# Fitting a minibinder to a helix-turn-helix protein

A small nonpolar patch surrounded by charges poses a chemical problem: a binder must cover the patch while accommodating polar groups that water already solvates well. Here the target was a helix-turn-helix domain-containing protein from Saccharothrix, and the binder was a helical protein of 65 residues. All structures and binding effects were computed, and none has been tested by experiment.

Target sequence: MYHANDNRSPLWAYIEENLAELGLVPAQLADALGIHRSRFTDWKRGKSMSVETARAMAKFLGKPILDILVVSGVLTAEEANPSGTPRALYEYSDSALVFEVNRRLHARRQAGAGEPPSDGEPEVTR

Starting binder: SLSEERRRELAREFNELNRRYVERQRRAGRLDEDDVEFRERRLARALRDGDEATARRILANLAAQ

This is the structural model for those sequences.
Amino acid sequence: MYHANDNRSPLWAYIEENLAELGLVPAQLADALGIHRSRFTDWKRGKSMSVETARAMAKFLGKPILDILVVSGVLTAEEANPSGTPRALYEYSDSALVFEVNRRLHARRQAGAGEPPSDGEPEVTR
Amino acid sequence: SLSEERRRELAREFNELNRRYVERQRRAGRLDEDDVEFRERRLARALRDGDEATARRILANLAAQ
Repeated sequence: MYHANDNRSPLWAYIEENLAELGLVPAQLADALGIHRSRFTDWKRGKSMSVETARAMAKFLGKPILDILVVSGVLTAEEANPSGTPRALYEYSDSALVFEVNRRLHARRQAGAGEPPSDGEPEVTR
Repeated sequence: SLSEERRRELAREFNELNRRYVERQRRAGRLDEDDVEFRERRLARALRDGDEATARRILANLAAQ
């Protein structure tokens, strides 16, 4: 989100908000991406980033790469979600479905929730 | 939302951890004032907004440094 008092670019505001939510500081992002802090000056001025940098940032922040591409101005929101409709389950490969189920179960084990699997409305067709 | 007492408690914990962090970074020659100011601003905002989850993540990260 753009912060009016800082006159920040939308990209830099997005980065700061996500770092804050994770309790991290910009230096930790720079270290994770293998970049020098001077790159932040470019992003604060509204310069975009490469897809490679966006991919690494998405992984570090735990955010979809398309969100980062949109906020950086590489894609429009429409380009990032042209259909607005989630895929039906039969359109996924068996391996993709198995991977997603395992990812969910692993996440529950790490969080200690032990919660039974559920068919979340946005992620499965009802 | 956060009670005033809880906000003061979180702020006191932050100030103690931050003081030790700054001292360690200064001794190591790695102190970056921009990161210190960032953490201070974000903690203050989290407390103002009653966002205890974010405040606690900031504290946990600071304590691990």

On the target, L19, A20, V25, P26 and A27 offered nonpolar surface around a short loop, flanked by acidic E16, E17 and E21 and basic R8 and R37. The binder faced this site mainly with helices 2 and 3. Each trial mutated the template, meaning the best binder so far, and was judged against it.

## 1. D32→H and N61→S

The binder's loop residue D32 formed a salt bridge with target R37, while N61, in helix 3, rested against target G23 and L24. The double change was predicted to hurt binding severely.

The variant could not be placed reliably on the target. Histidine removed a negative charge and serine shortened the side chain, but this trial could not separate their effects. The starting design remained the template.

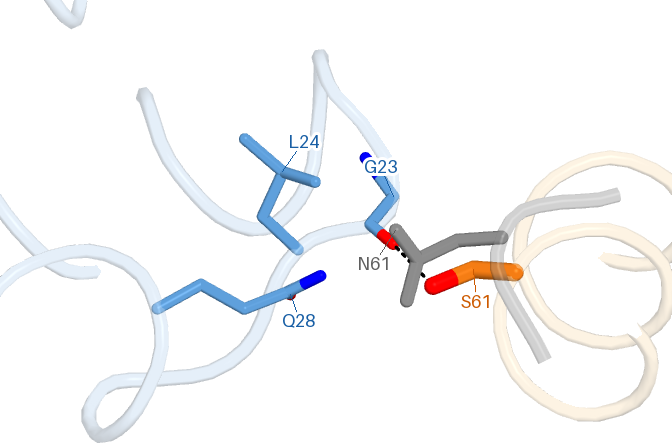
N61→S near target G23, L24 and Q28, with the old side chain gray, the new one orange and target residues blue. Only one of the repeated predictions is pictured each time, with dashes for its possible hydrogen bonds; the discussion ignores those that don't recur across predictions.

## 2. R57→W and I58→R

In helix 3, R57 hydrogen-bonded to the backbone of target E21 and lay against E21 and L22; I58 grazed target A20 and G23. The variant behaved in the model as a badly compromised binder.

Its position on the target was uncertain. Tryptophan may have lacked arginine's flexible reach, or the new arginine may have suited its nonpolar surroundings poorly. Neither mutation was kept.

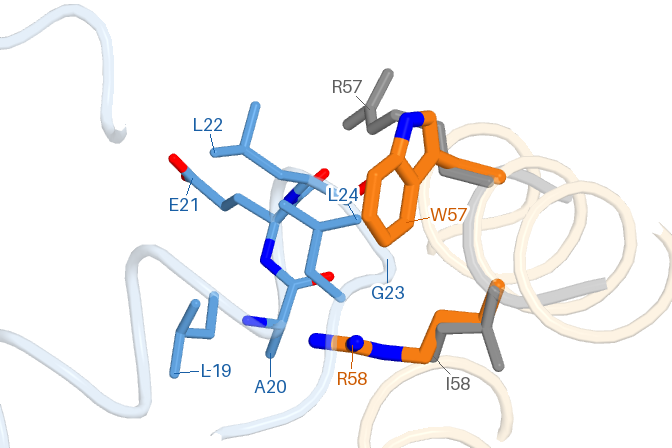
R57→W and I58→R, laid onto the template's pose, beside target L19 through L24.

## 3. R57→L

This time R57, the partner of target E21 and L22, was mutated alone. Following R57→L, the complex showed impaired predicted binding.

No dependable arrangement emerged. Leucine's side chain cannot donate a hydrogen bond or complement an acidic surface, so nonpolar bulk seemed an inadequate substitute. Arginine stayed.

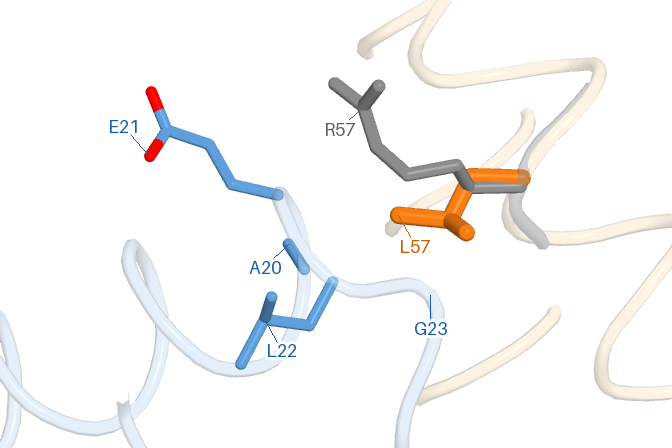
R57→L, laid onto the template's pose, near target A20, E21, L22 and G23.

## 4. D35→E and Q65→D

D35, in helix 2, touched target V25 and A27, hydrogen-bonded to the A27 backbone and formed a salt bridge with target R37. The terminal Q65 only brushed target Q28. On this prediction, the pair would make binding much weaker, and it was discarded.

The binding geometry was unresolved. Glutamate retained the charge, but its extra methylene may have misplaced the carboxylate. The new acid at position 65 could also have contributed.

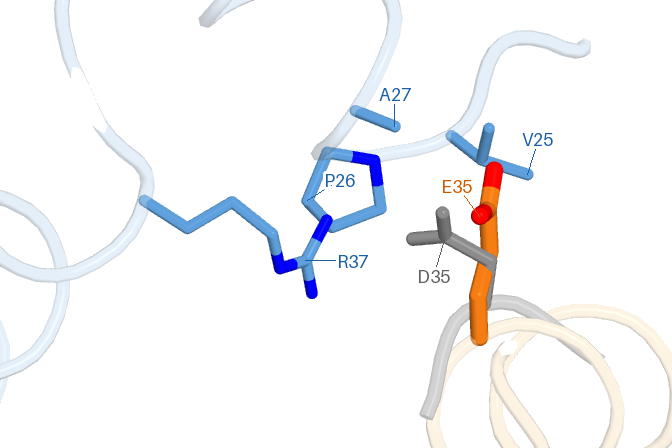
D35→E, laid onto the template's pose, with target V25, P26, A27 and R37.

## 5. D34→Y and D35→K

In helix 2, D34 made marginal contact with target R37, the residue with which D35 formed its salt bridge. With both mutations, the modeled binder appeared to bind far less tightly.

It found no convincing placement. Removing both acids and bringing a lysine toward target R37 plausibly turned attraction into repulsion. The template was unchanged.

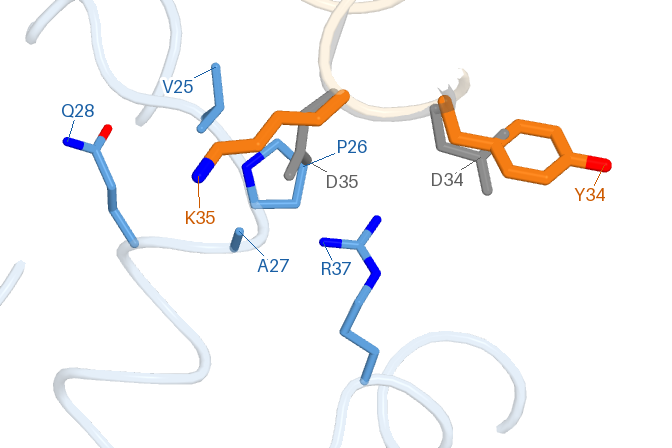
D34→Y and D35→K, laid onto the template's pose, near target V25 through Q28 and R37.

## 6. D35→I and F38→Y

D35 linked target A27 and R37, while F38, a turn along helix 2, covered target E16, L19, V25 and P26. The change was computed to hurt binding and was dropped.

The model gave no trustworthy complex. Isoleucine could not reproduce aspartate's polar bonds, and tyrosine may have pushed a hydroxyl into a nonpolar patch; either could explain the loss.

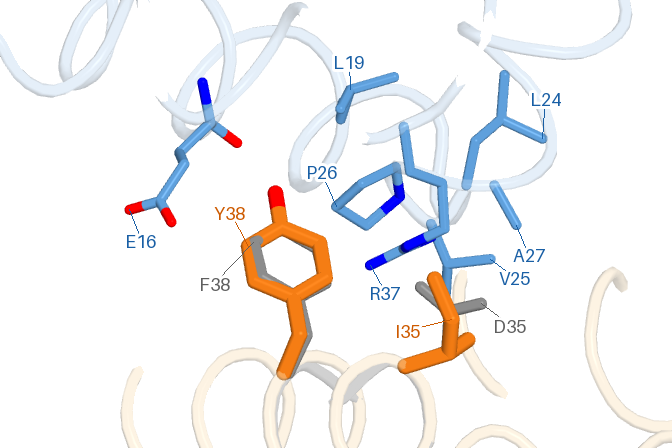
D35→I and F38→Y, laid onto the template's pose, with target E16, L19, V25, P26, A27 and R37.

## 7. L43→F and D51→N

Neither L43, in helix 2, nor D51, in the following loop, touched the target consistently. The variant behaved as an improved binder in the prediction and became the template.

F43 and N51 also lacked lasting target contacts, so the interface did not explain the gain. Better packing within the binder or altered charge were possibilities, and neither mutation could be credited alone.

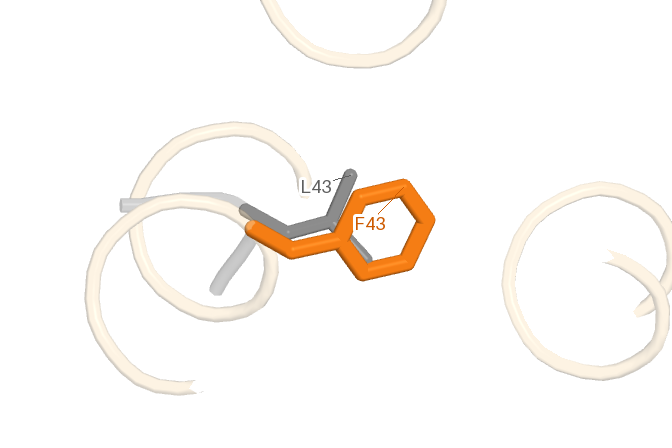
L43→F, with no target residue close enough to be drawn.

## 8. D35→E and R39→N

D35 held target A27 and R37, and R39, also in helix 2, leaned on target V25. Following these mutations, the complex showed greatly impaired predicted binding, so both were rejected.

The variant's orientation was unreliable. Glutamate at 35 had now appeared with different partners and fared poorly each time, suggesting that length mattered. Asparagine may also have been too short to cover target V25.

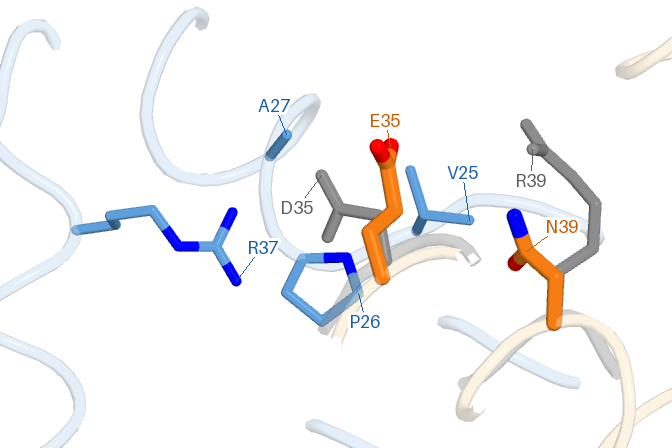
D35→E and R39→N, laid onto the template's pose, near target V25, P26, A27 and R37.

## 9. D35→V and F38→W

These mutations replaced the binder's acid facing target R37 and its ring over target L19, V25 and P26. On this prediction, they would make binding far weaker.

No clear binding mode was found. Valine offered no charge, and tryptophan may have been too large for the space that phenylalanine filled. The template stood.

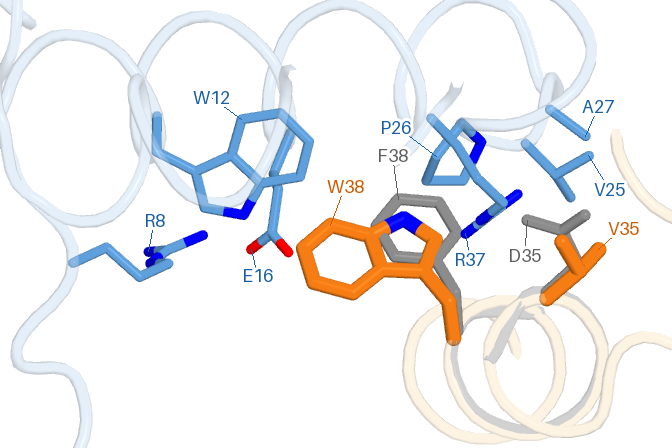
D35→V and F38→W, laid onto the template's pose, with target R8, W12, E16, V25, P26, A27 and R37.

## 10. T54→I

T54, in helix 3, lightly touched target A20. With T54→I, the binder appeared to bind more tightly in the model, and the mutation was carried forward.

I54 settled against target E21. Even glutamate has a nonpolar stem, which the larger isoleucine probably covered better than threonine could.

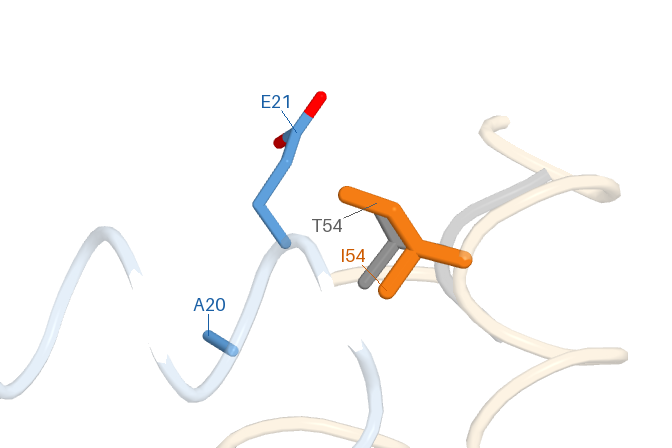
T54→I beside target A20 and E21.

## 11. N61→S and Q65→R

In the current template, N61 lay against target G23 and hydrogen-bonded to target Q28, which Q65 grazed. The double change was predicted to hurt binding greatly and was not retained.

The complex was poorly defined. Serine was probably too short to reach target Q28, although arginine's share of the loss was unknown.

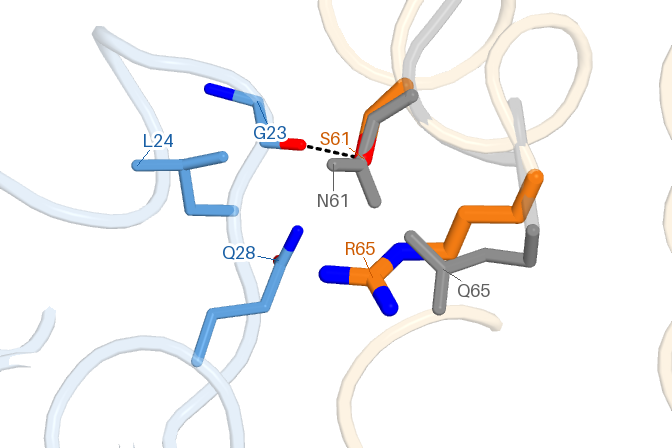
N61→S and Q65→R near target G23, L24 and Q28.

## 12. R39→Y and Q65→R

R39 rested on target V25, and Q65 skimmed target Q28. The variant behaved computationally as a severely compromised binder and was set aside.

It could not be positioned with confidence. A rigid tyrosine ring may have fitted against target V25 less readily than arginine's flexible chain, but the two mutations were confounded.

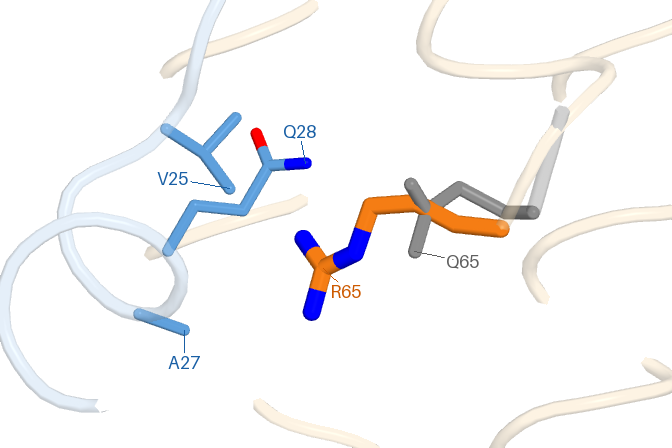
Q65→R, laid onto the template's pose, with target V25, A27 and Q28.

## 13. Q65→R

Q65, with its slight contact to target Q28, was now mutated alone. Following Q65→R, the modeled complex showed impaired binding, and glutamine stayed.

R65 lay more fully against target Q28, so the contacts did not explain the decline. It was milder than in trials 11 and 12, suggesting that N61→S and R39→Y had each added a cost.

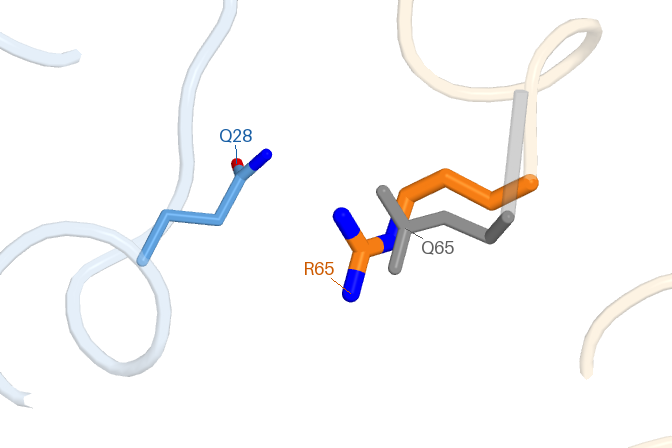
Q65→R beside target Q28.

## 14. R26→A and Q65→R

The binder's R26, in helix 1, had no persistent target contact; Q65 brushed target Q28. On this prediction, the pair would make binding much weaker, and it was rejected.

The binder shifted, neither new residue held the target, and D35 lost its salt bridge with target R37. Since Q65→R alone had cost less, R26 may have helped indirectly, perhaps by supporting the acidic stretch around D35.

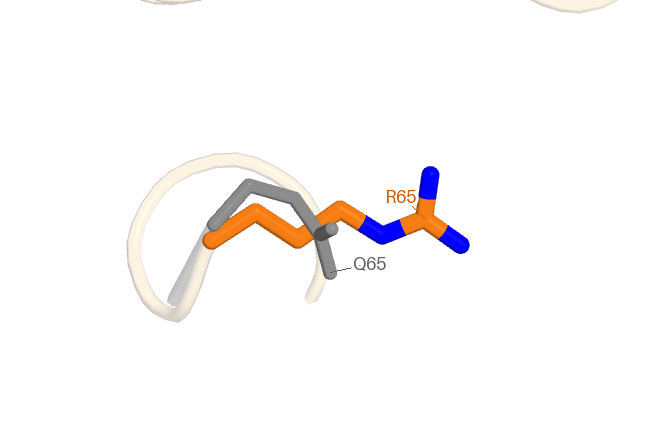
Q65→R, with the old binder laid onto the new pose and no target residue close enough to be drawn.

## 15. A28→D and R42→A

The binder's A28, in helix 1, made no regular target contact. R42, in helix 2, formed salt bridges with target E16 and E17 and touched target A20, but sat near the like-charged target R8. With these mutations, the binder appeared in the model to bind more tightly, and it became the template.

A42 kept the contact with target A20, which F38 now reached too. Relief of repulsion and closer packing may have outweighed the lost salt bridges. D28 made no consistent target contact, but its contribution was not isolated.

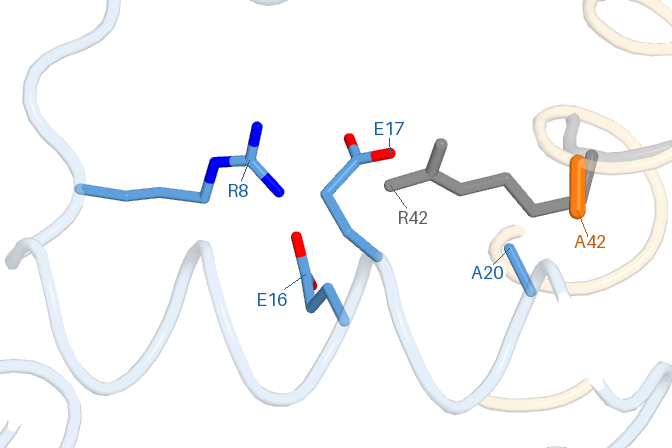
R42→A with target R8, E16, E17 and A20.

## 16. Q65→R

In the new template, Q65 still only grazed target Q28. The Q65→R change was predicted to hurt binding and was left out.

Arginine again lay against target Q28. As in trial 13, added contact brought no computed benefit, for reasons that remained unclear.

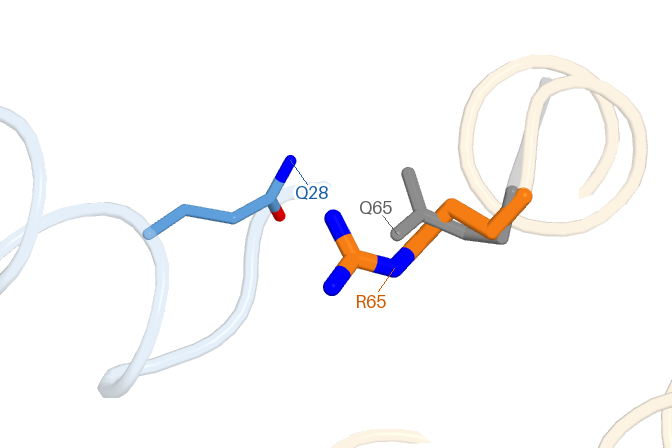
Q65→R next to target Q28.

## 17. D35→V and F38→V

D35 bonded to target A27 and R37, while F38 now covered target E16, L19, A20, V25 and P26. The variant behaved as a heavily compromised binder in the prediction and was discarded.

No credible placement resulted. The valines probably sacrificed both polar bonding and nonpolar coverage, and their branched side chains may also have destabilized helix 2.

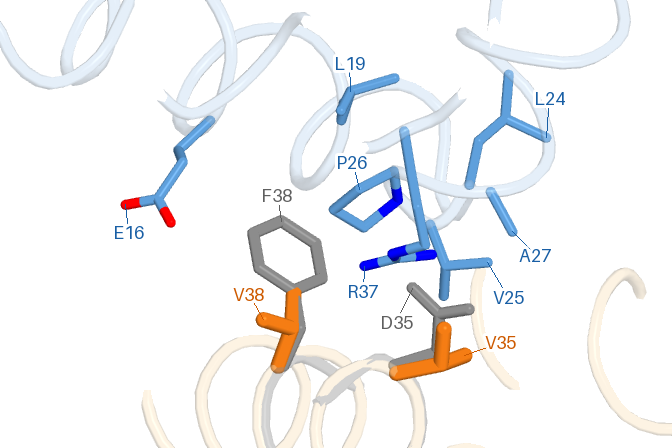
D35→V and F38→V, laid onto the template's pose, near target E16, L19, V25, P26, A27 and R37.

## 18. R39→Y and Q65→R

This pair was tried on the updated template, where R39 still touched target V25 and Q65 skimmed target Q28. Following the mutations, computed binding was greatly impaired, and the template was retained.

The binding geometry was again uncertain. The loss exceeded that in trial 16, pointing once more to a cost from tyrosine, at least alongside R65.

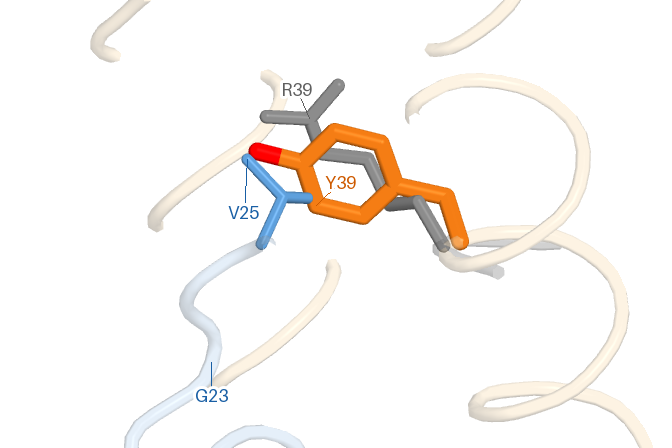
R39→Y near target G23 and V25.

## 19. N61→S

N61, which touched target G23 and hydrogen-bonded to target Q28, was mutated alone. On this prediction, N61→S would make binding far weaker, so asparagine stayed.

S61 hydrogen-bonded to the backbone of target G23 instead. That bond apparently could not replace asparagine's reach and packing, and this mutation may account for much of the loss in trials 1 and 11.

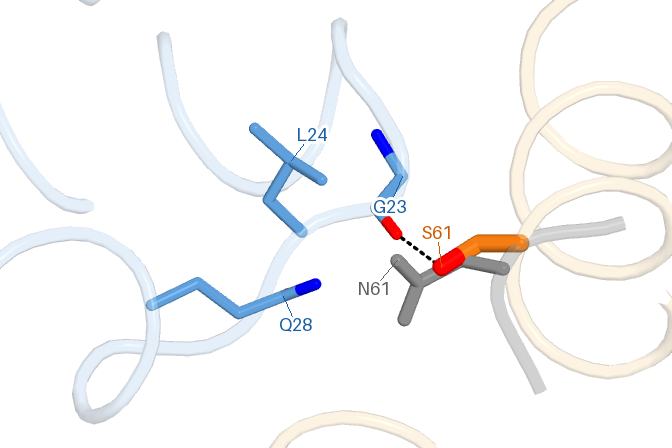
N61→S with target G23, L24 and Q28.

## The resulting design and what the target favored

The best design came from trial 15 and carried A28→D, R42→A, L43→F, D51→N and T54→I. It was predicted to bind far better than the starting design, with a confidently modeled interface.

Final binder: SLSEERRRELAREFNELNRRYVERQRRDGRLDEDDVEFRERAFARALRDGNEAIARRILANLAAQ

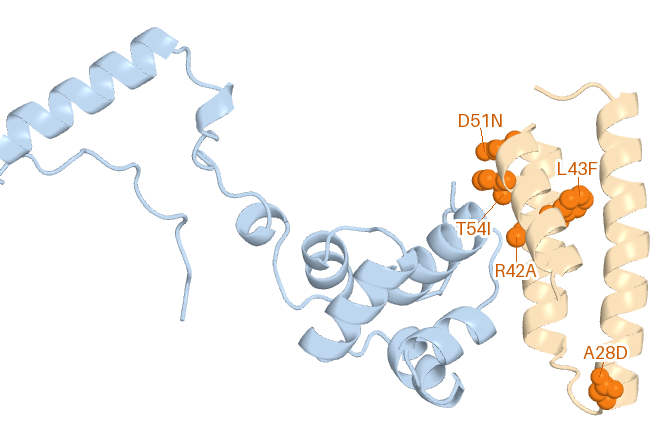
The whole final complex, with the target pale blue, the binder pale orange and side chains that differ from the start as orange spheres.

Along helix 2, the predictions favored a short acid at 35 to engage target R37 and the A27 backbone, phenylalanine at 38 over the nonpolar patch, and arginine at 39 against target V25. Alanine suited position 42, facing target A20. Around these, the binder's D32, R41 and R45 paired with target R37, E16 and E17, respectively. Positions 32, 35, 38, 39 and 42 were only mutated in pairs, and 41 and 45 never, so these preferences remained tentative.

Single mutations gave clearer evidence in helix 3. The predictions favored nonpolar isoleucine at 54 against target E21, arginine at 57 to bond with the E21 backbone, and asparagine at 61 to span target G23 and Q28. The binder's I58 added nonpolar contact with target G23.

The predictions argued against lengthening or removing the acid at 35, resizing the ring at 38, putting leucine at 57, shortening 61 to serine or placing arginine at 65. Overall, they favored close nonpolar coverage bordered by polar side chains of the right length and charge.